Client: My target is a RidA family protein from Alphaproteobacteria: MKNTAQMRAVNPADINIPNISQAVLVESGKLLFLSGHVPLREDGSIAGPSLEDQLEQAFLNLKATLHAADADFSNVARMTIYIRNLSTTDLAIIRAVRDRHIHHRRPPASALIGVAELYNPDVRVEIDAIAAIA

The starting nanobody, numbered sequentially along its chain, is: QVQLVESGGGLVQAGGSLRLSCAASGYTSIIYQMGWYRQAPGKERELVAGISLGDGLTYYADSVKGRFTISRDNAKNTVYLQMNSLKPEDTAVYYCAAFFVGFGFLEYWGQGTQVTVSS

Backbone model:
Amino acid sequence: MKNTAQMRAVNPADINIPNISQAVLVESGKLLFLSGHVPLREDGSIAGPSLEDQLEQAFLNLKATLHAADADFSNVARMTIYIRNLSTTDLAIIRAVRDRHIHHRRPPASALIGVAELYNPDVRVEIDAIAAIA
Amino acid sequence: QVQLVESGGGLVQAGGSLRLSCAASGYTSIIYQMGWYRQAPGKERELVAGISLGDGLTYYADSVKGRFTISRDNAKNTVYLQMNSLKPEDTAVYYCAAFFVGFGFLEYWGQGTQVTVSS
């Protein structure tokens, strides 16, 4: 039994968005606040240039941070994805990559936000999260 | 029930043109973006072109830039894909997709229309 923090999804009646909770209530445990993660590889290079590669690398970097706290994506209560130039971005690829990484039985509360710039012009995506752990 | 209906596919010789249409209906939320995707046999589905309905900005896969044009009829919630200078590698099933804003991120897909470009 990995997760002793108690969390549950809270949704308004008749709201059922695949792989998104409208809220997640953390009922017990400790909060872990994750920094924004960008698609840097271990050697410091930026993944890509495709958006899919950058999304995958950013999720892998989040996974590494979660593992450093003995956690995984089942512990994530909230996630925010920041996308540079969202209005001209392939939205289907964002959902596809996210859905490969998130916990499906109790998905995180989620936001998808378009931004004008991220810290480096070659970076198209940044992801932060809040998790709950024992 | 949201419905996306594609039309305009068919068989065409290389160098020719086709115009695809996609009509959206049965929705109560705001469409954020519509787009065309294609899938050739044995390949993953890929973006061809998209249009953001709020600001009207368009975007294209590199392989179709300068040859394809996406446009919208605001009165009918219909998007079009004008495909010029068609090549055999454009042969695929073309899907319309619509992305909605509401209580989260929702997407709907049409059934697809076949485009075949003969050499």
């Amino acid at each position: 039994m990995k997760n002793t923090a108690q969390m549950r999804a809270v949704n308004p009646a008749d709201i059922n968005i695949p792989n998104i909770s409208q809220a997640v209530l953390v009922e017990s445990g400790k909060l872990l606040f994750l920094s924004g993660h960008v698609p840097l590889r271990e050697d410091g290079s930026i993944a890509g240039p495709s958006l899919e590669d950058q999304l995958e690398q950013a999720f892998l970097n989040l996974k590494a941070t979660l593992h450093a706290a003995d956690a995984d994506f089942s512990n994530v209560a909230r996630m925010t994805i920041y996308i540079r130039n969202l209005s001209t971005t392939d939205l289907a690829i964002i959902r596809a990559v996210r859905d490969r990484h998130i916990h499906h039985r109790r998905p995180p509360a989620s936001a998808l936000i378009g931004v004008a710039e991220l810290y480096n012009p070659d970076v198209r995506v940044e992801i932060d999260a809040i998790a709950a752990i024992a | 029930q949201v419905q996306l209906v594609e039309s305009g596919g068919g068989l065409v010789q290389a160098g020719g043109s086709l115009r695809l249409s996609c009509a959206a209906s049965g929705y109560t939320s705001i469409i954020y973006q519509m787009g065309w995707y294609r899938q050739a046999p044995g390949k993953e589905r890929e973006l061809v072109a998209g249009i953001s309905l709020g600001d009207g900005l368009t975007y294209y896969a590199d392989s179709v830039k300068g040859r394809f044009t996406i446009s919208r009829d605001n009165a009918k919630n219909t998007v079009y894909l004008q495909m010029n200078s068609l090549k055999p590698e454009d042969t695929a099933v073309y899907y319309c997709a619509a992305f909605f804003v509401g209580f989260g991120f929702l997407e709907y897909w049409g059934q697809g229309t076949q485009v075949t470009v003969s050499s």

Consultant: The structures and binding outcomes here are predicted from modelled interfaces, not measured.

Client: Can you tell me whether Leu57Tyr in the nanobody improves or worsens binding?

Consultant: It greatly worsens predicted binding. Leu57, in CDR2, rests against Thr88 in a target loop, whereas the mutant has no reliable binding pose. The larger, rigid ring may not fit there.

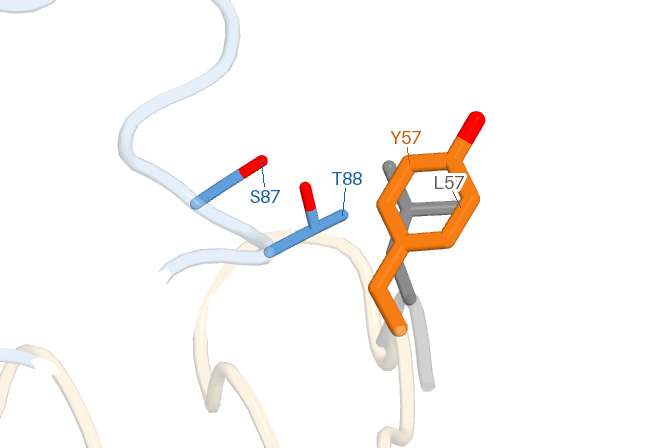
Leu57Tyr near target Ser87 and Thr88, with the old side chain gray, the new one orange and target residues blue. The close-ups each come from a single predicted structure, whose polar contacts are dashed; the text goes by what most predictions agree on, which may be fewer bonds.

Client: Is Leu53Ile with Leu106Ala harmful or helpful to the complex?

Consultant: Helpful, by prediction, so this becomes the best design so far. CDR2 position 53 makes no steady contact either way, and the smaller Ala106 in CDR3 still touches target Ile17. Elsewhere, the nanobody's Ser52 gains a hydrogen bond to the target's Ser87 backbone, while its Val101 and Phe105 reach target Leu112 and Ile94, respectively. The loops may settle more closely, but neither mutation can be credited alone.

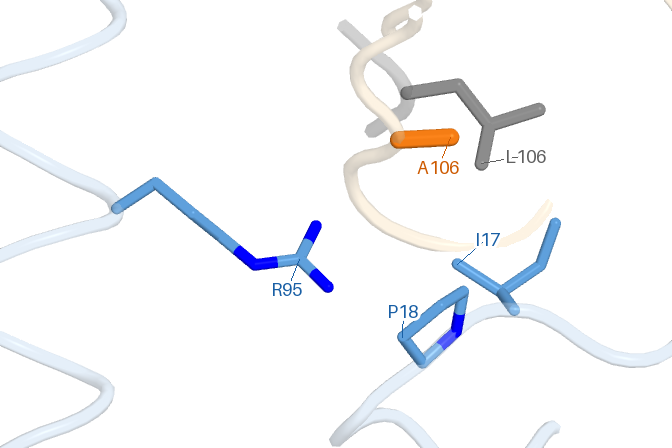
Leu106Ala beside target Ile17, Pro18 and Arg95.

Client: Does the Ile30Leu mutant gain or lose affinity compared with the best design so far?

Consultant: It gains predicted affinity and is carried forward. Neither side chain at this CDR1 position steadily touches the target, and the nanobody's Val101 actually loosens against target Leu112. The contacts don't explain the gain.

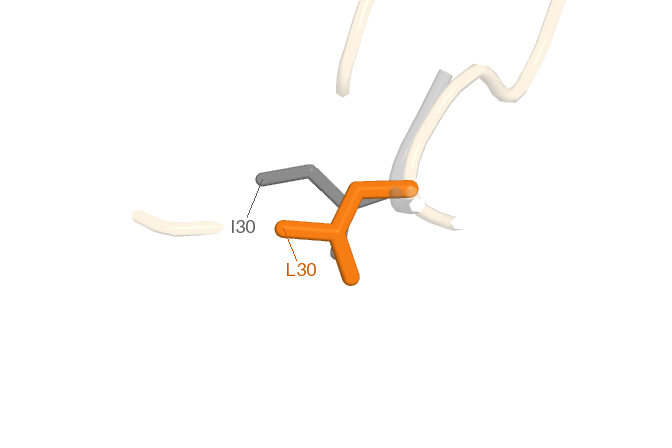
Ile30Leu, with no target residue close enough to draw.

Client: How would you characterise Asp55Gly with Leu57Asp?

Consultant: Unfavourable: modelled binding suffers. Glycine removes the hydrogen bond from the nanobody's Asp55 to target Ser87. The new Asp57 supplies its own bond to Ser87 and lies against both that residue and Thr88, but moving the acid along CDR2 apparently isn't sufficient compensation here.

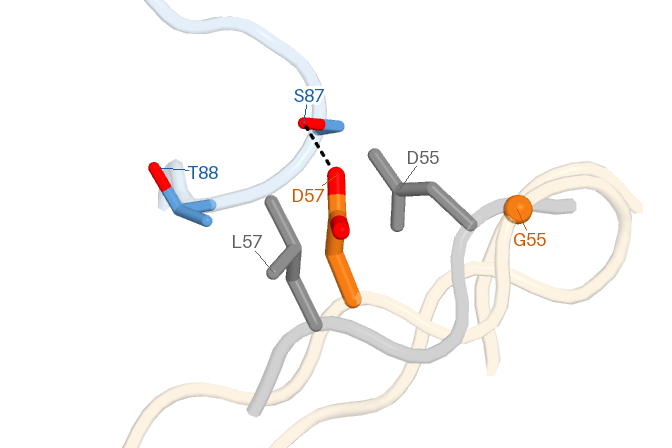
Leu57Asp and Asp55Gly near target Ser87 and Thr88.

Client: Does Ser29Asp improve or worsen binding?

Consultant: Neither; it looks about neutral in the predictions and isn't kept. This CDR1 position has no steady target contact before or after, so the added charge presumably finds nothing to attract or repel.

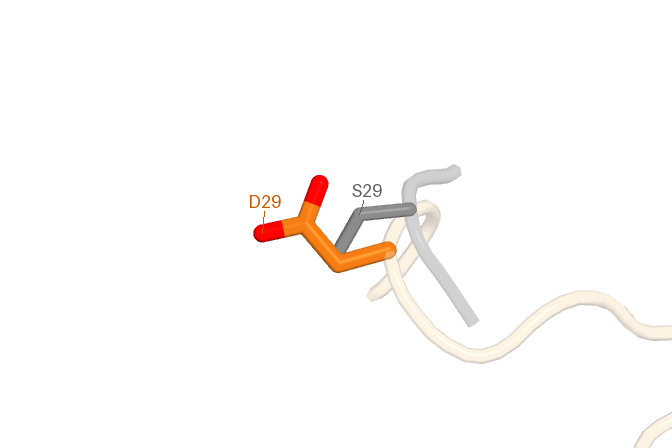
Ser29Asp, with no target residue near enough to show.

Client: Is Asp55Thr harmful or helpful?

Consultant: It is predicted to be harmful. The nanobody's Asp55 hydrogen-bonds to target Ser87, which threonine only grazes. Threonine can form hydrogen bonds too, but its shorter reach may leave the hydroxyl poorly placed.

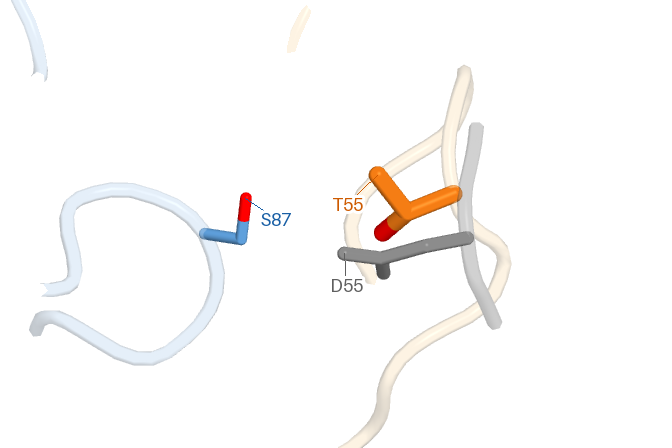
Asp55Thr beside target Ser87.

Client: Does a mutant combining Ser52Thr, Leu57Asp and Phe100Ile gain or lose affinity?

Consultant: It loses predicted affinity. Thr52 preserves serine's bond to the target's Ser87 backbone, and CDR3 position 100 makes no steady contact either way. Asp57 bonds to Ser87, but the nanobody's Asp55 stops doing so, and a new contact between its Tyr59 and target Asp90 doesn't rescue the mutant. The two nearby acids may compete, though no single mutation can be blamed.

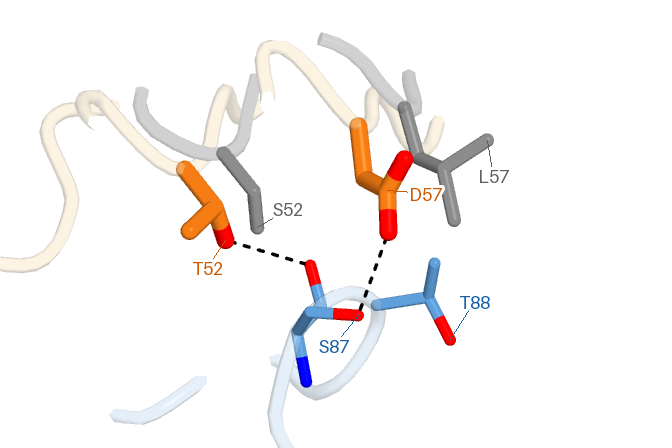
Leu57Asp and Ser52Thr near target Ser87 and Thr88.

Client: What is the effect of Phe103Ile?

Consultant: Strongly unfavourable for modelled binding. This CDR3 residue keeps its backbone hydrogen bond to target Gln22, but its side chain shifts from target Ile15 to Ile17. The nanobody's Phe105 also loses contact with target Ile94. That suggests the broad ring helps seat the loop in a way a branched hydrophobic side chain cannot.

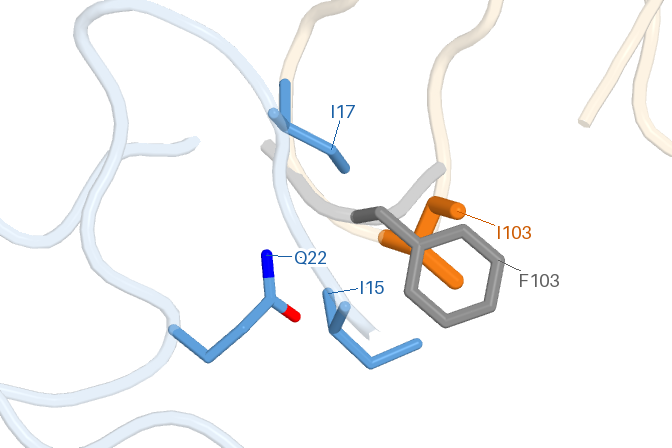
Phe103Ile among target Ile15, Ile17 and Gln22.

Client: Do Tyr32Phe and Phe99Ser together improve or worsen binding?

Consultant: They worsen it sharply in the predictions, leaving no dependable pose. Tyr32 in CDR1 covers target Leu86, Ser87 and Leu91 and hydrogen-bonds to the Ser87 backbone. Phe99 in CDR3 sits on Leu91 and Ala92 of the target helix. The mutant gives up both a hydroxyl and a hydrophobic ring, and either loss could matter.

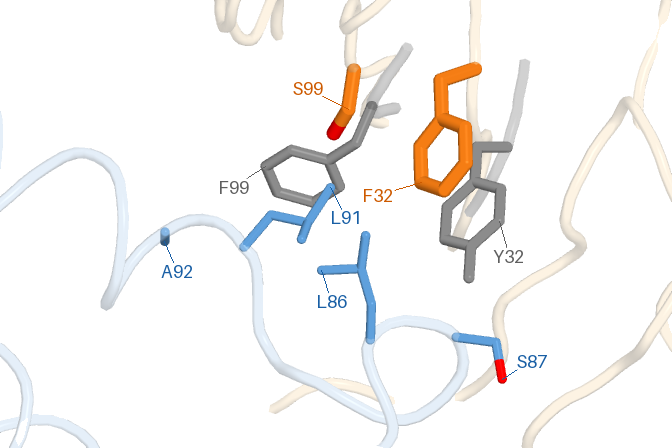
Tyr32Phe and Phe99Ser near target Leu86, Ser87, Leu91 and Ala92.

Client: Is Tyr32Arg with Gln33Tyr harmful or helpful?

Consultant: Very harmful, by prediction, with no convincing complex. Gln33 ordinarily bonds to the target's Thr89 backbone and, like its CDR1 neighbour Tyr32, touches target Leu91. Arginine brings charge to a largely hydrophobic patch, while tyrosine replaces a flexible amide with a bulky ring. Both are plausible causes.

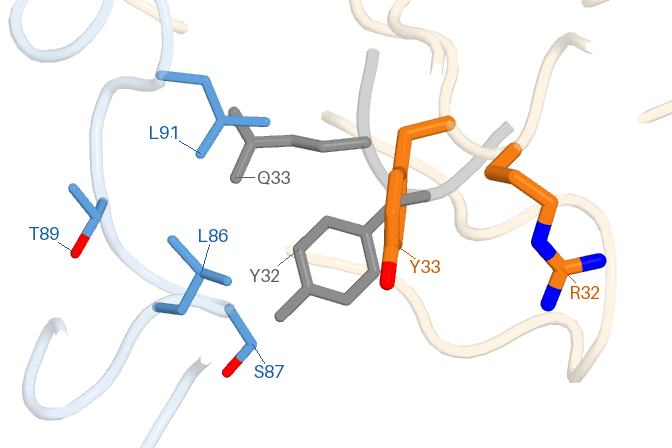
Gln33Tyr and Tyr32Arg near target Leu86, Ser87, Thr89 and Leu91.

Client: Does Asp55Gly alone gain or lose affinity?

Consultant: It loses predicted affinity. The bond from position 55 to target Ser87 disappears, and the nanobody's Ser52 also loses its hydrogen bond and packing there. With no replacement acid, CDR2 seems to slacken its hold on that loop.

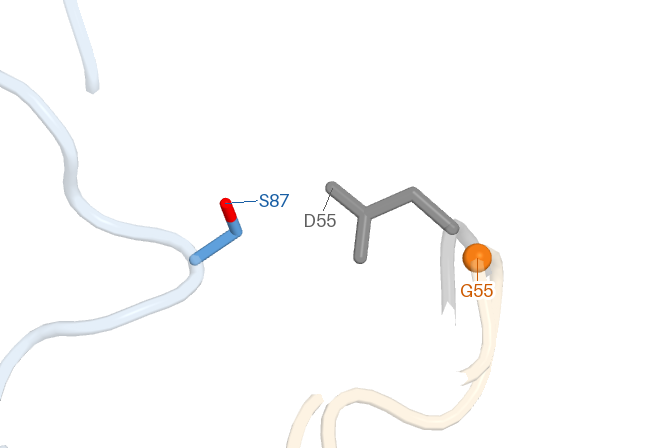
Asp55Gly beside target Ser87.

Client: How would you characterise Gln33Met with Tyr59Phe?

Consultant: Highly unfavourable in the predictions, and no trustworthy pose emerges. In the best design so far, the nanobody's Gln33 and Tyr59 both hydrogen-bond to the target's Thr89 backbone, with Tyr59 of CDR2 also resting on Thr88 and Thr89. The replacements are similar in size but lack the amide and hydroxyl, suggesting that this loop needs at least one of those polar partners.

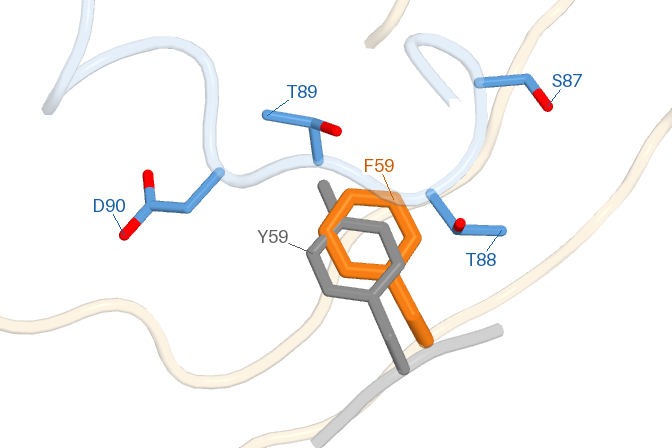
Tyr59Phe near target Ser87, Thr88, Thr89 and Asp90.

Client: Does Val101Tyr with Phe105Ser improve or worsen binding?

Consultant: Predicted binding is much worse, with no reliable pose. In CDR3, Val101 only brushes target Leu86 and Leu112, but Phe105 nestles among target Leu91, Ile94, Arg95 and Leu112, its backbone bonding to Arg95. Serine probably leaves that hydrophobic space unfilled, although crowding by Tyr101 could contribute.

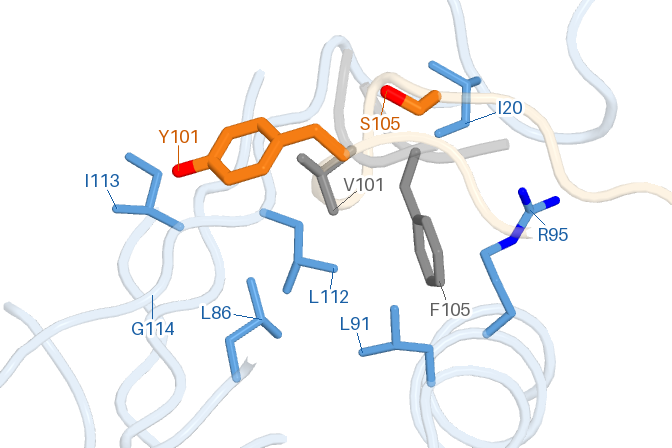
Phe105Ser and Val101Tyr laid onto the earlier design's pose, near target residues including Leu86, Leu91, Arg95 and Leu112.

Client: Is combining Tyr32Asn, Tyr59Lys and Phe105Tyr harmful or helpful?

Consultant: Severely harmful to the modelled complex, which has no settled pose. Asparagine and lysine remove the rings lying along the target loop from Leu86 to Thr89. Tyr105 keeps its ring but adds a hydroxyl near target Leu91, Ile94 and Leu112, where burying it could be costly. The three effects can't be separated.

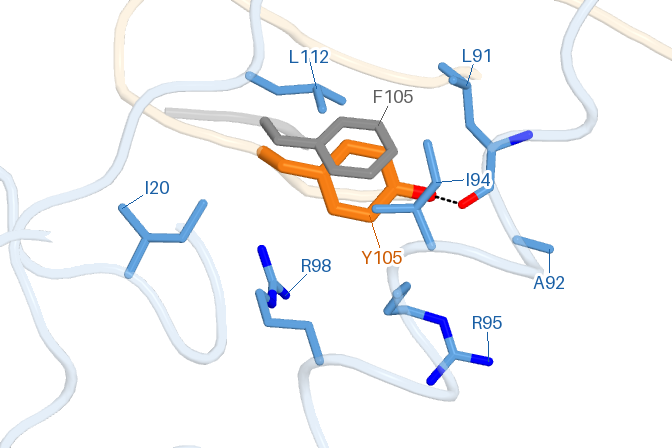
Phe105Tyr among target residues including Leu91, Ile94, Arg95 and Leu112.

Client: Does the mutant with Ser52Tyr and Ala106Tyr gain or lose affinity?

Consultant: It loses a great deal of predicted affinity, and its placement becomes uncertain. The nanobody's Ser52 bonds to the target's Ser87 backbone, and its Ala106 touches target Ile17. Both are small residues close against the target, so a large ring at either might force the surfaces apart.

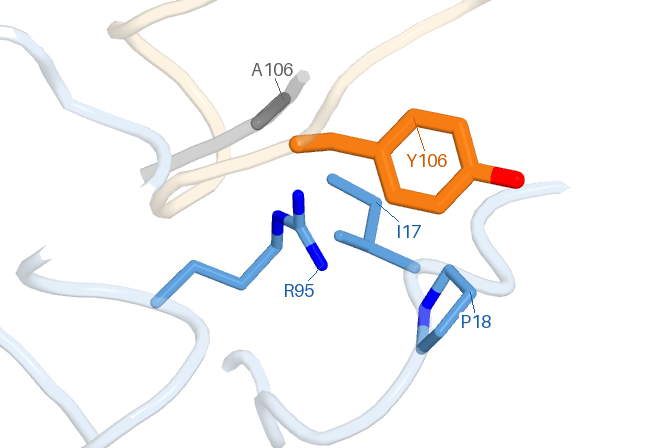
Ala106Tyr beside target Ile17, Pro18 and Arg95.

Client: What is the effect of Asp55Gly, Leu57Asp and Gly102Ala together?

Consultant: Favourable: predicted binding improves, making this the best design so far. Asp57 again takes over the hydrogen bond to target Ser87 and rests on Ser87 and Thr88. The same CDR2 pair does worse without Gly102Ala, so that mutation makes the difference in this setting. Neither Gly102 nor Ala102 steadily contacts the target. Alanine may restrain CDR3 in a useful shape, but the contacts don't establish that.

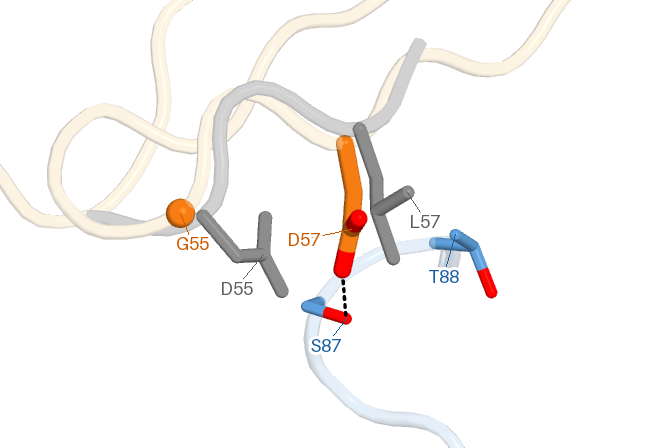
Leu57Asp and Asp55Gly beside target Ser87 and Thr88.

Client: On that background, does Ser29Asp improve or worsen binding?

Consultant: Neither; predicted binding is again about the same, and the mutation is left out. Both serine and aspartate lack a steady target contact here.

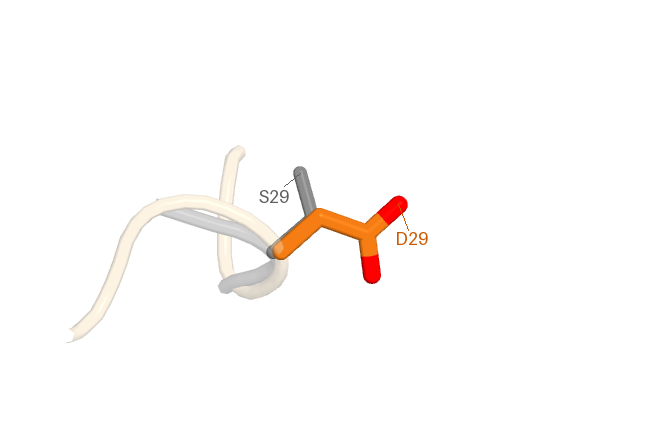
Ser29Asp, with no target residue within drawing range.

Client: Which design is best overall, and what does this target want?

Consultant: The best carries Ile30Leu, Leu53Ile, Asp55Gly, Leu57Asp, Gly102Ala and Leu106Ala. It has a confidently modelled interface and far better predicted binding than the start: QVQLVESGGGLVQAGGSLRLSCAASGYTSLIYQMGWYRQAPGKERELVAGISIGGGDTYYADSVKGRFTISRDNAKNTVYLQMNSLKPEDTAVYYCAAFFVAFGFAEYWGQGTQVTVSS

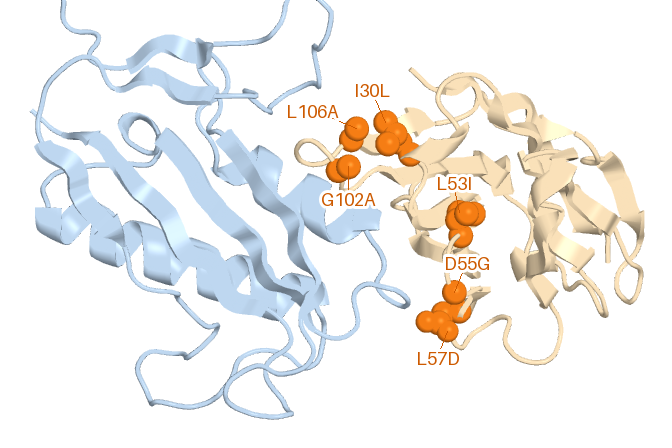
The final complex, with the target pale blue, the nanobody pale orange and side chains that differ from the start as orange spheres.

The predictions favour hydrophobic rings against the target helix: the nanobody's Phe99 on Leu91 and Ala92, and its Phe105 among Leu91, Ile94, Arg95 and the strand residue Leu112. They also favour keeping Phe103, whose backbone bonds to target Gln22, and a small residue at 106 beside target Ile17.

Along the target loop from Ser87 to Asp90, they favour well-placed polar groups. The nanobody's Tyr32 and Gln33 bond to the loop's backbone, its framework Tyr37 bonds to Asp90, and its Tyr59 rests on Thr88. Target Ser87 seems to suit a single CDR2 acid, either Asp55 or, alongside Gly55 and Ala102, Asp57.

The predictions argue against tyrosine at 57 and isoleucine at 103. They also discourage adding bulk at 52 and 106 or stripping the interface's rings and hydrogen-bonding groups, though that evidence comes largely from combined mutations. Away from direct contact, they favour Leu30 and, with the relocated acid, Ala102, perhaps because these shape the binding loops.